Editing a minibinder against holo-[acyl-carrier-protein] synthase

The starting design is a 63-residue helical minibinder: GLPALLARIRSAVERDPTLAYGALAFVLDLGDAMERRGEATPQADRDVSRALDFLIAEFRGTR

Its target is holo-[acyl-carrier-protein] synthase from an unclassified member of the Elusimicrobiota: MKGIGIDIVEVARIERLARGRRFLEKIFTDDEIRYCGSKKNSAQHYAVRFAAKEAVWKALSSRSPRLAHRDIGVRNSRDGSPRVYIKNRLAAGVLISLTHTKEYAAAFCVAKR

All structures and outcomes here are computed predictions, not measurements.

The binder meets the target mainly through helices 2 and 3. On helix 2, Tyr21, Leu24 and Leu28 gather around target Leu17. Acidic side chains from both helices face target Arg16, Arg21, Arg22 and Lys26. Toward the binder's end, Phe59 rests against target Phe50, Arg60 pairs with target Glu54, and Arg63 reaches target Asp7 and Glu54. Below, residues belong to the binder unless marked as the target's.

1. Ser49→Gly/Asp53→Pro replaces helix 3 residues that hold target Lys26 by a hydrogen bond and a salt bridge, respectively. The predicted outcome for engagement of the target is a large loss, so the start remains the working design. The variant cannot be placed reliably on the target. Both polar groups are gone, and glycine and proline probably also destabilize the helix.

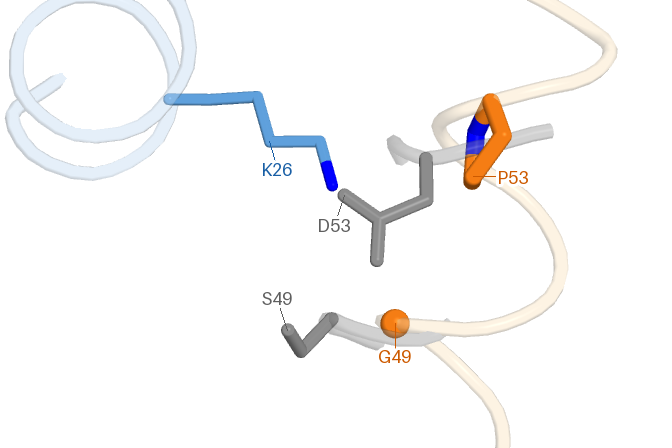
Ser49→Gly and Asp53→Pro beside target Lys26, with old side chains gray, new ones orange and target residues blue. Here and below, any dashes link polar atoms that lie close in one sampled model; the text follows the consensus of the predictions, so the two can differ.

2. Ala40→Met/Glu58→Ala changes a loop residue and a helix 3 residue, neither in sustained contact with the target. Placed in the working design, the pair shifts predicted binding favorably and is carried forward. Met40 only grazes target Arg22, Ala58 makes no lasting contact, and Gly31 loses its backbone hydrogen bond to that arginine. These contacts do not explain the gain.

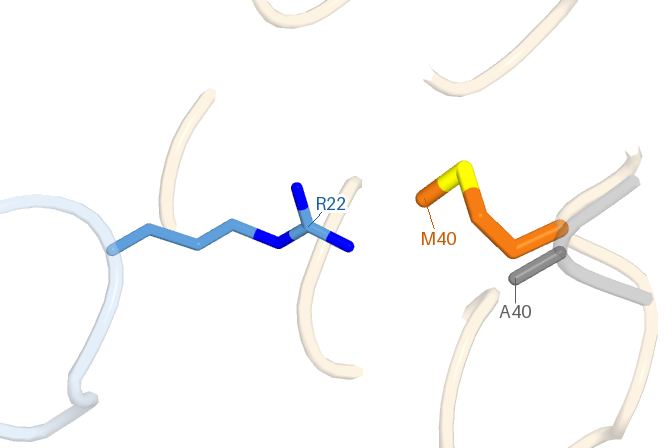
Ala40→Met beside target Arg22.

3. Gly22→Glu/Ser49→Asp alters a helix 2 glycine with no regular partner and the serine hydrogen-bonded to target Lys26. One would expect this variant to bind about as tightly as the working design, which stays as it is. Asp49 forms a salt bridge with the lysine, Glu22 finds no partner, and Ala25 settles against target Arg16. The new charge pair may add little, or Glu22 may offset it.

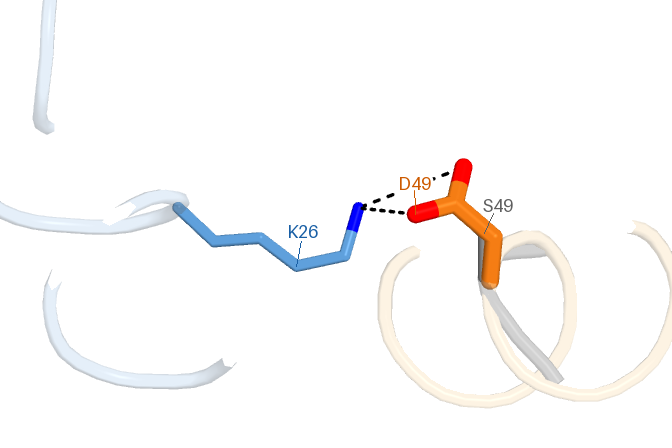
Ser49→Asp beside target Lys26.

4. Leu24→Thr/Met40→Leu edits the helix 2 leucine lying against target Leu17 and the loop methionine near target Arg22. Together they sharply lower predicted affinity and are dropped. Both new residues keep those neighbors, and Asp32 gains a salt bridge to target Arg22, but Arg63 lets go of target Ile8, Val9 and Phe50. Small, polar, β-branched threonine may suit this hydrophobic helical site poorly, though its effect is not isolated.

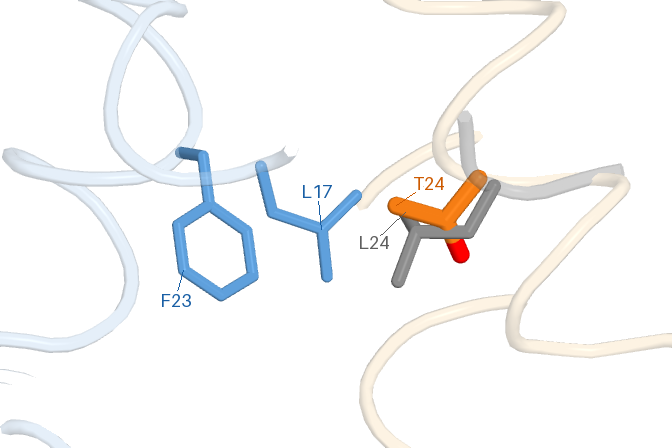
Leu24→Thr with target Leu17 and Phe23.

5. Ser49→Asp/Ile56→Leu changes the serine bonded to target Lys26 and the helix 3 isoleucine touching target Lys26 and Ile27. The modelled outcome is an improvement, and both edits join the working design. Asp49 forms a salt bridge with the lysine, while Leu56 keeps the old contacts and also reaches target Phe50 and His69. Elsewhere, Asp32 hydrogen-bonds to the backbone of target Arg22, Val48 meets that residue, and Arg60 trades target Leu67 and His69 for Lys58. Leucine's different branching plausibly fills the site better, but the gain belongs to the pair.

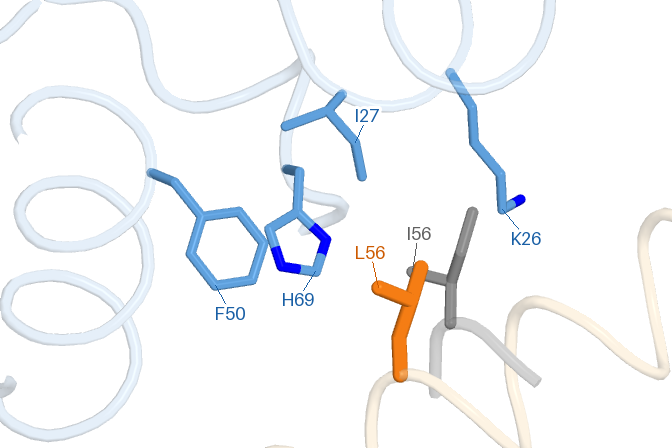
Ile56→Leu among target Lys26, Ile27, Phe50 and His69.

6. Ala25→Gly/Leu28→Met acts on helix 2, where the alanine skims target Arg16 and Leu17 and the leucine nestles among target Leu17, Arg22 and Phe23. In the working design, the pair shifts computed binding very unfavorably and is not kept. Of those leucine contacts, Met28 retains only target Phe23. Thinner packing and a helix loosened by glycine could both contribute.

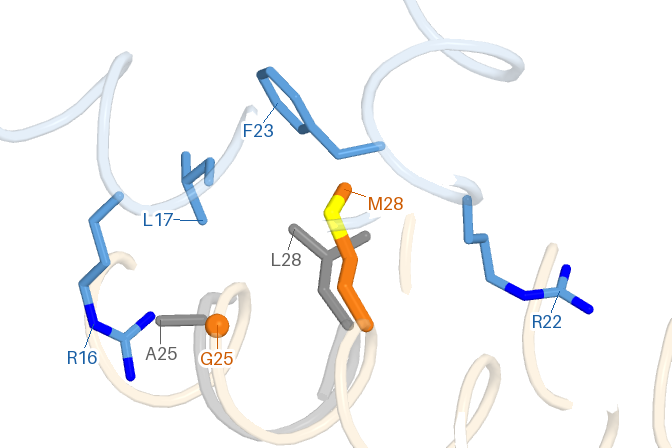
Ala25→Gly and Leu28→Met with target Arg16, Leu17, Arg22 and Phe23.

7. Gly31→Ala/Phe59→Trp enlarges a helix 2 glycine at the edge of target Arg22 and the helix 3 ring against target Phe50. One would expect about the same binding, and the working design stands. Trp59 extends to target Ile14 and Leu17. Around target Arg22, Asp45 gains a backbone hydrogen bond while Asp32 and Leu52 lose their contacts, so gains and losses may cancel.

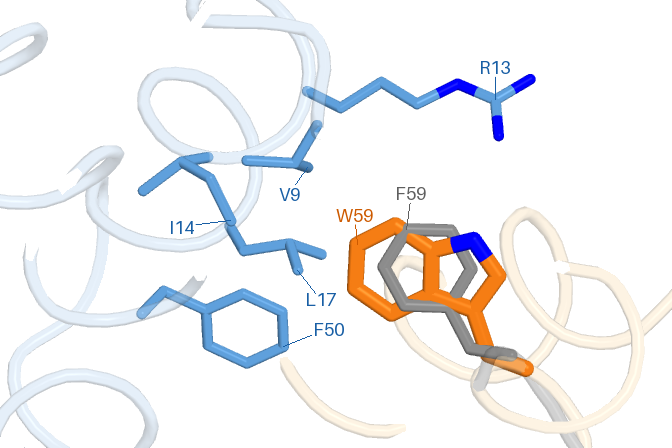
Phe59→Trp with target Val9, Arg13, Ile14, Leu17 and Phe50.

8. Asp32→Tyr/Asp45→Glu changes partners of target Arg22: Asp32 bonds to its backbone from helix 2, and Asp45 pairs with its charge from helix 3. Predicted affinity falls steeply, and neither edit is retained. Tyr32 lies against target Gly20 and Arg22 and bonds to their backbones, and Glu45 keeps the salt bridge. However, Val48 leaves target Arg22 and Arg60 leaves target Lys58. Lost negative charge or added bulk may unsettle this basic patch.

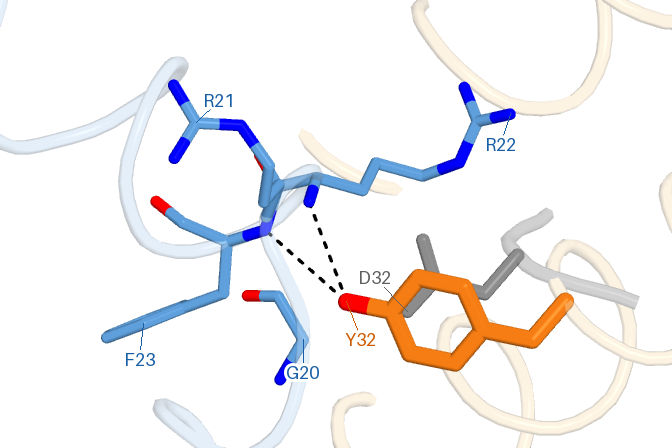
Asp32→Tyr with target Gly20, Arg21, Arg22 and Phe23.

9. Glu35→Leu/Leu52→Thr replaces a helix 2 acid paired with target Arg22 and a helix 3 leucine lying along target Arg22 and Lys26. The computed result is a large loss, and the variant is set aside. Leu35 has no lasting contact, and Thr52 touches only the lysine. The arginine probably benefits from both a countercharge at its tip and hydrophobic support along its stem.

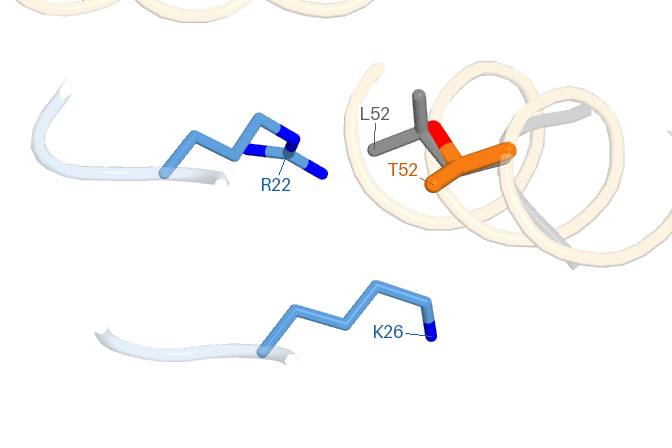
Leu52→Thr with target Arg22 and Lys26.

10. Asp53→Ser/Phe59→Arg changes the helix 3 residues that pair with target Lys26 and lean on target Phe50. These edits shift predicted binding strongly for the worse and are discarded. Ser53 hydrogen-bonds to the lysine, while Arg59 stays against target Phe50 and adds salt bridges to target Asp7 and Glu54. The new charge pairs apparently cannot repay the loss of an acid, an aromatic ring, and the hydrogen bonds from Tyr21 and Asp32 to the target backbone.

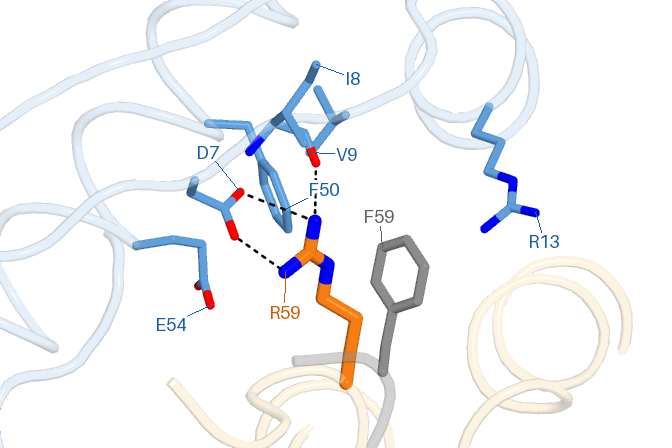
Phe59→Arg with target residues including Asp7, Phe50 and Glu54.

11. Tyr21→Asp/Leu56→Asp replaces the helix 2 tyrosine that covers target Arg13 and Leu17 and bonds to the arginine's backbone, plus the leucine among target Lys26, Ile27, Phe50 and His69. One would expect far weaker binding, so the working design is unchanged. No dependable bound arrangement emerges. Short, charged side chains are probably costly to bury against these largely nonpolar surfaces.

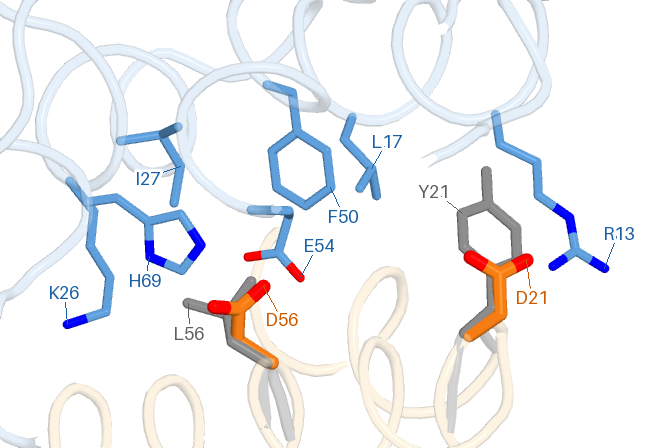
Tyr21→Asp and Leu56→Asp, overlaid on the working design's pose, with target residues including Arg13, Leu17, Ile27 and Phe50.

12. Leu56→Tyr/Phe59→Leu edits helix 3 neighbors that both touch target Phe50. The change greatly lowers modelled affinity and is not adopted. Tyr56 contacts target Phe23, Lys26, Ile27 and His69, Leu59 has no stable partner, and Leu24 slips off target Leu17. Neither edited position now covers target Phe50, a likely part of the cost.

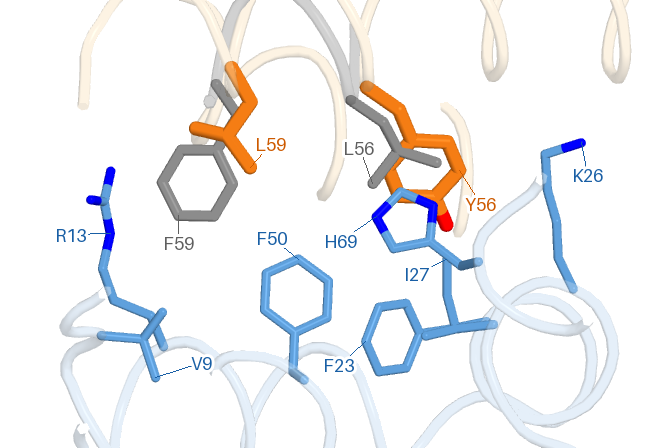
Leu56→Tyr and Phe59→Leu with target residues including Phe23, Lys26, Ile27, Phe50 and His69.

13. Met40→Leu/Arg60→His changes the loop residue near target Arg22 and the helix 3 arginine that pairs with target Glu54 and lies across target Trp57 and Lys58. The predicted outcome is a loss, and the edits are dropped. Leu40 stays peripheral, and Val48 loses target Arg22. His60 keeps the same neighbors but offers target Glu54 a hydrogen bond in place of the salt bridge, probably a poorer match for an acid.

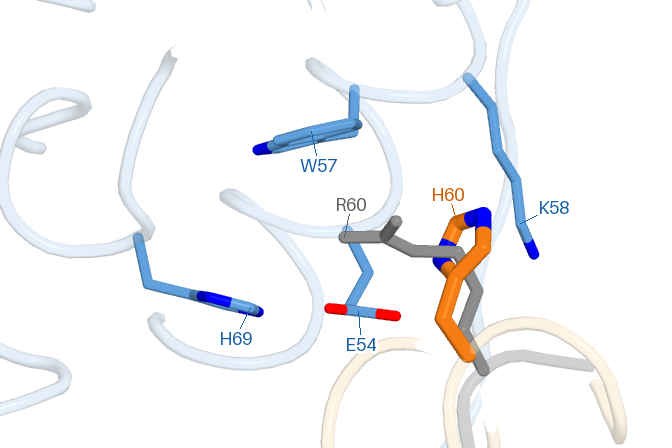
Arg60→His with target Glu54, Trp57, Lys58 and His69.

14. Gly31→Ala/Asp49→Ser alters the glycine bordering target Arg22 and reverts an aspartate paired with target Lys26. Placed in the working design, the pair shifts expected binding very unfavorably and goes no further. Ala31 presses against the arginine, Asp32 loses its bond to that residue's backbone, and Ser49 hydrogen-bonds to the lysine. Arg60 also loses packing with target Glu54 and Lys58. Crowding and reduced charge attraction may compound each other here.

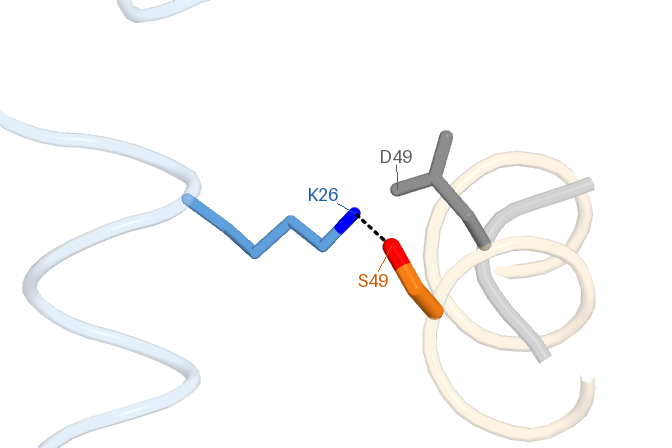
Asp49→Ser beside target Lys26.

15. Glu35→Asp/Met40→Leu shortens an acid paired with target Arg22 and swaps the methionine that brushes the same residue. One would expect binding about as tight as before, and the working design is retained. Asp35 loses the salt bridge, while Leu40 remains in glancing contact. That bridge seems dispensable, at least while an acid remains at this position.

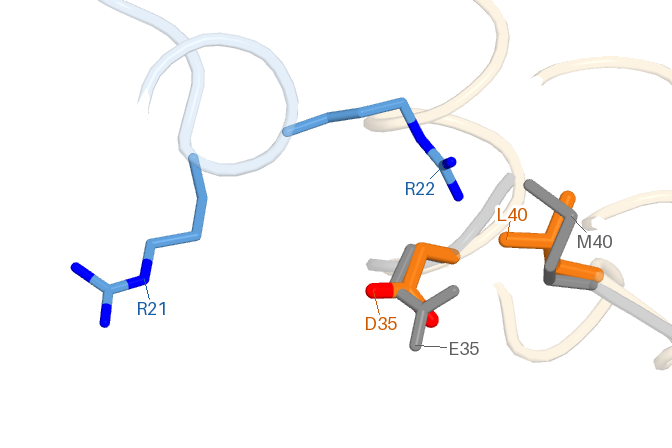
Glu35→Asp and Met40→Leu with target Arg21 and Arg22.

16. Leu24→Ala/Asp53→Ala shortens the leucine against target Leu17 and an aspartate paired with target Lys26. This lowers predicted affinity by a wide margin, and neither edit is kept. Each alanine scarcely reaches its former partner, and Asp32, Leu56 and Arg60 also shed contacts. Lost hydrophobic packing and lost charge pairing are both plausible causes.

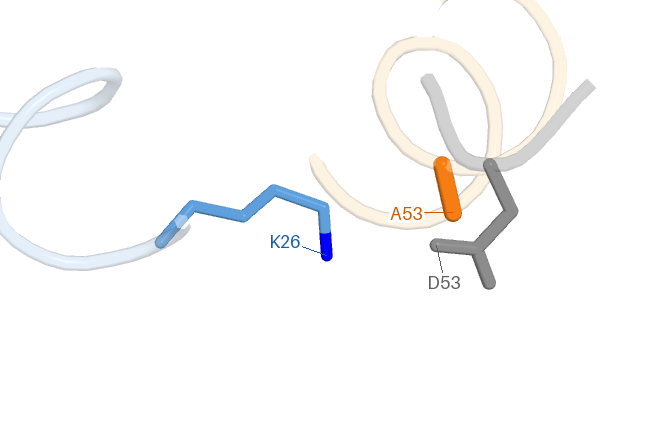
Asp53→Ala beside target Lys26.

17. Asp49→Ser/Phe59→Trp changes an acid paired with target Lys26 and the ring on target Phe50. The computed outcome is essentially no change, so the working design stays. Ser49 hydrogen-bonds to the lysine through side chain and backbone, and Trp59 spreads over target Arg13, Ile14, Leu17 and Phe50. Set beside variant 14, this suggests that the cost of Ser49 depends on context, with the larger ring perhaps compensating.

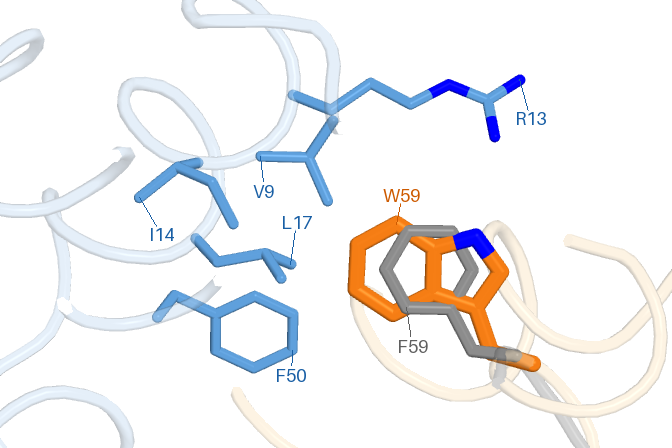
Phe59→Trp among target Val9, Arg13, Ile14, Leu17 and Phe50.

18. Leu24→Met/Leu56→Val replaces the leucine on target Leu17 and the one spanning target Lys26, Ile27, Phe50 and His69. The pair shifts modelled binding unfavorably and is left out. Met24 still meets target Leu17, but Val56 reaches only target Ile27. Valine is probably too short for the site, although a cost from methionine cannot be excluded.

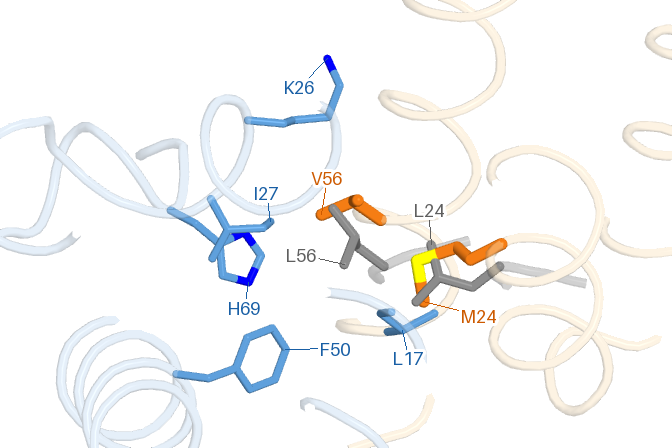
Leu24→Met and Leu56→Val with target Leu17, Lys26, Ile27, Phe50 and His69.

19. Asp32→Glu/Phe59→Trp lengthens the acid bonded to the backbone of target Arg22 and enlarges the ring on target Phe50. One would expect this variant to bind about as tightly as the working design, which it does not replace. Glu32 preserves the charge and hydrogen bond and touches target Gly20, while Trp59 again adds target Arg13, Ile14 and Leu17. Both sites appear to accept a larger residue of similar chemistry without net benefit.

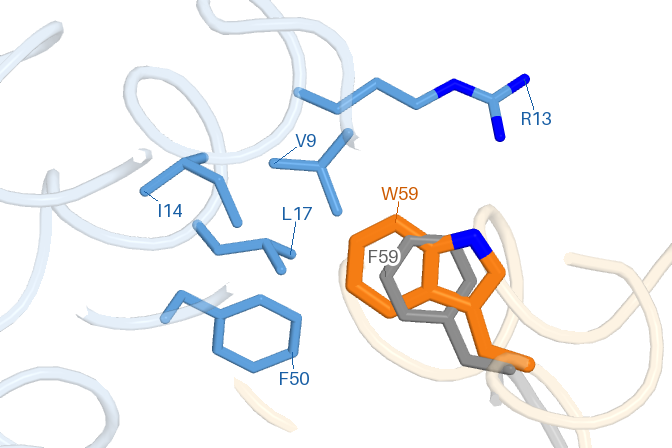
Phe59→Trp beside target Val9, Arg13, Ile14, Leu17 and Phe50.

The best design overall is variant 5, which carries Ala40→Met/Ser49→Asp/Ile56→Leu/Glu58→Ala. Its interface is modelled with confidence, and it is predicted to bind far better than the start.

Final sequence: GLPALLARIRSAVERDPTLAYGALAFVLDLGDAMERRGEMTPQADRDVDRALDFLLAAFRGTR

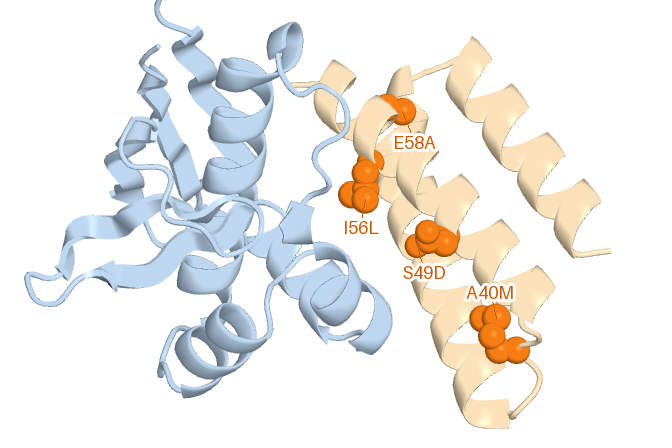
The final complex, with the target pale blue, the binder pale orange and side chains that differ from the start as orange spheres.

The predictions favor a binder with a closely fitted hydrophobic center and complementary charges around it, although paired edits leave each position's share uncertain. On helix 2, they favor Tyr21, Leu24 and Leu28 over the surface formed by target Arg13, Leu17 and Phe23. On helix 3, they favor Leu52 along target Arg22 and Lys26, Leu56 reaching target Ile27, Phe50 and His69, and phenylalanine or tryptophan at position 59 against target Phe50.

For the target's basic patch, the favored partners are acids at binder positions 32 and 45 near target Arg22, and at 49 and 53 near target Lys26. Position 35 accepts either acid. Arg60 suits target Glu54, and the unedited Arg63 adds pairing with target Asp7 and Glu54. Met40 and Ala58 help as a pair, for no clear structural reason.

The predictions disfavor variants that put glycine or proline into the contact helices, shrink or charge the hydrophobic residues, uncover target Phe50, or crowd target Arg22 while removing nearby negative charge. Extra contacts alone do not ensure better predicted binding.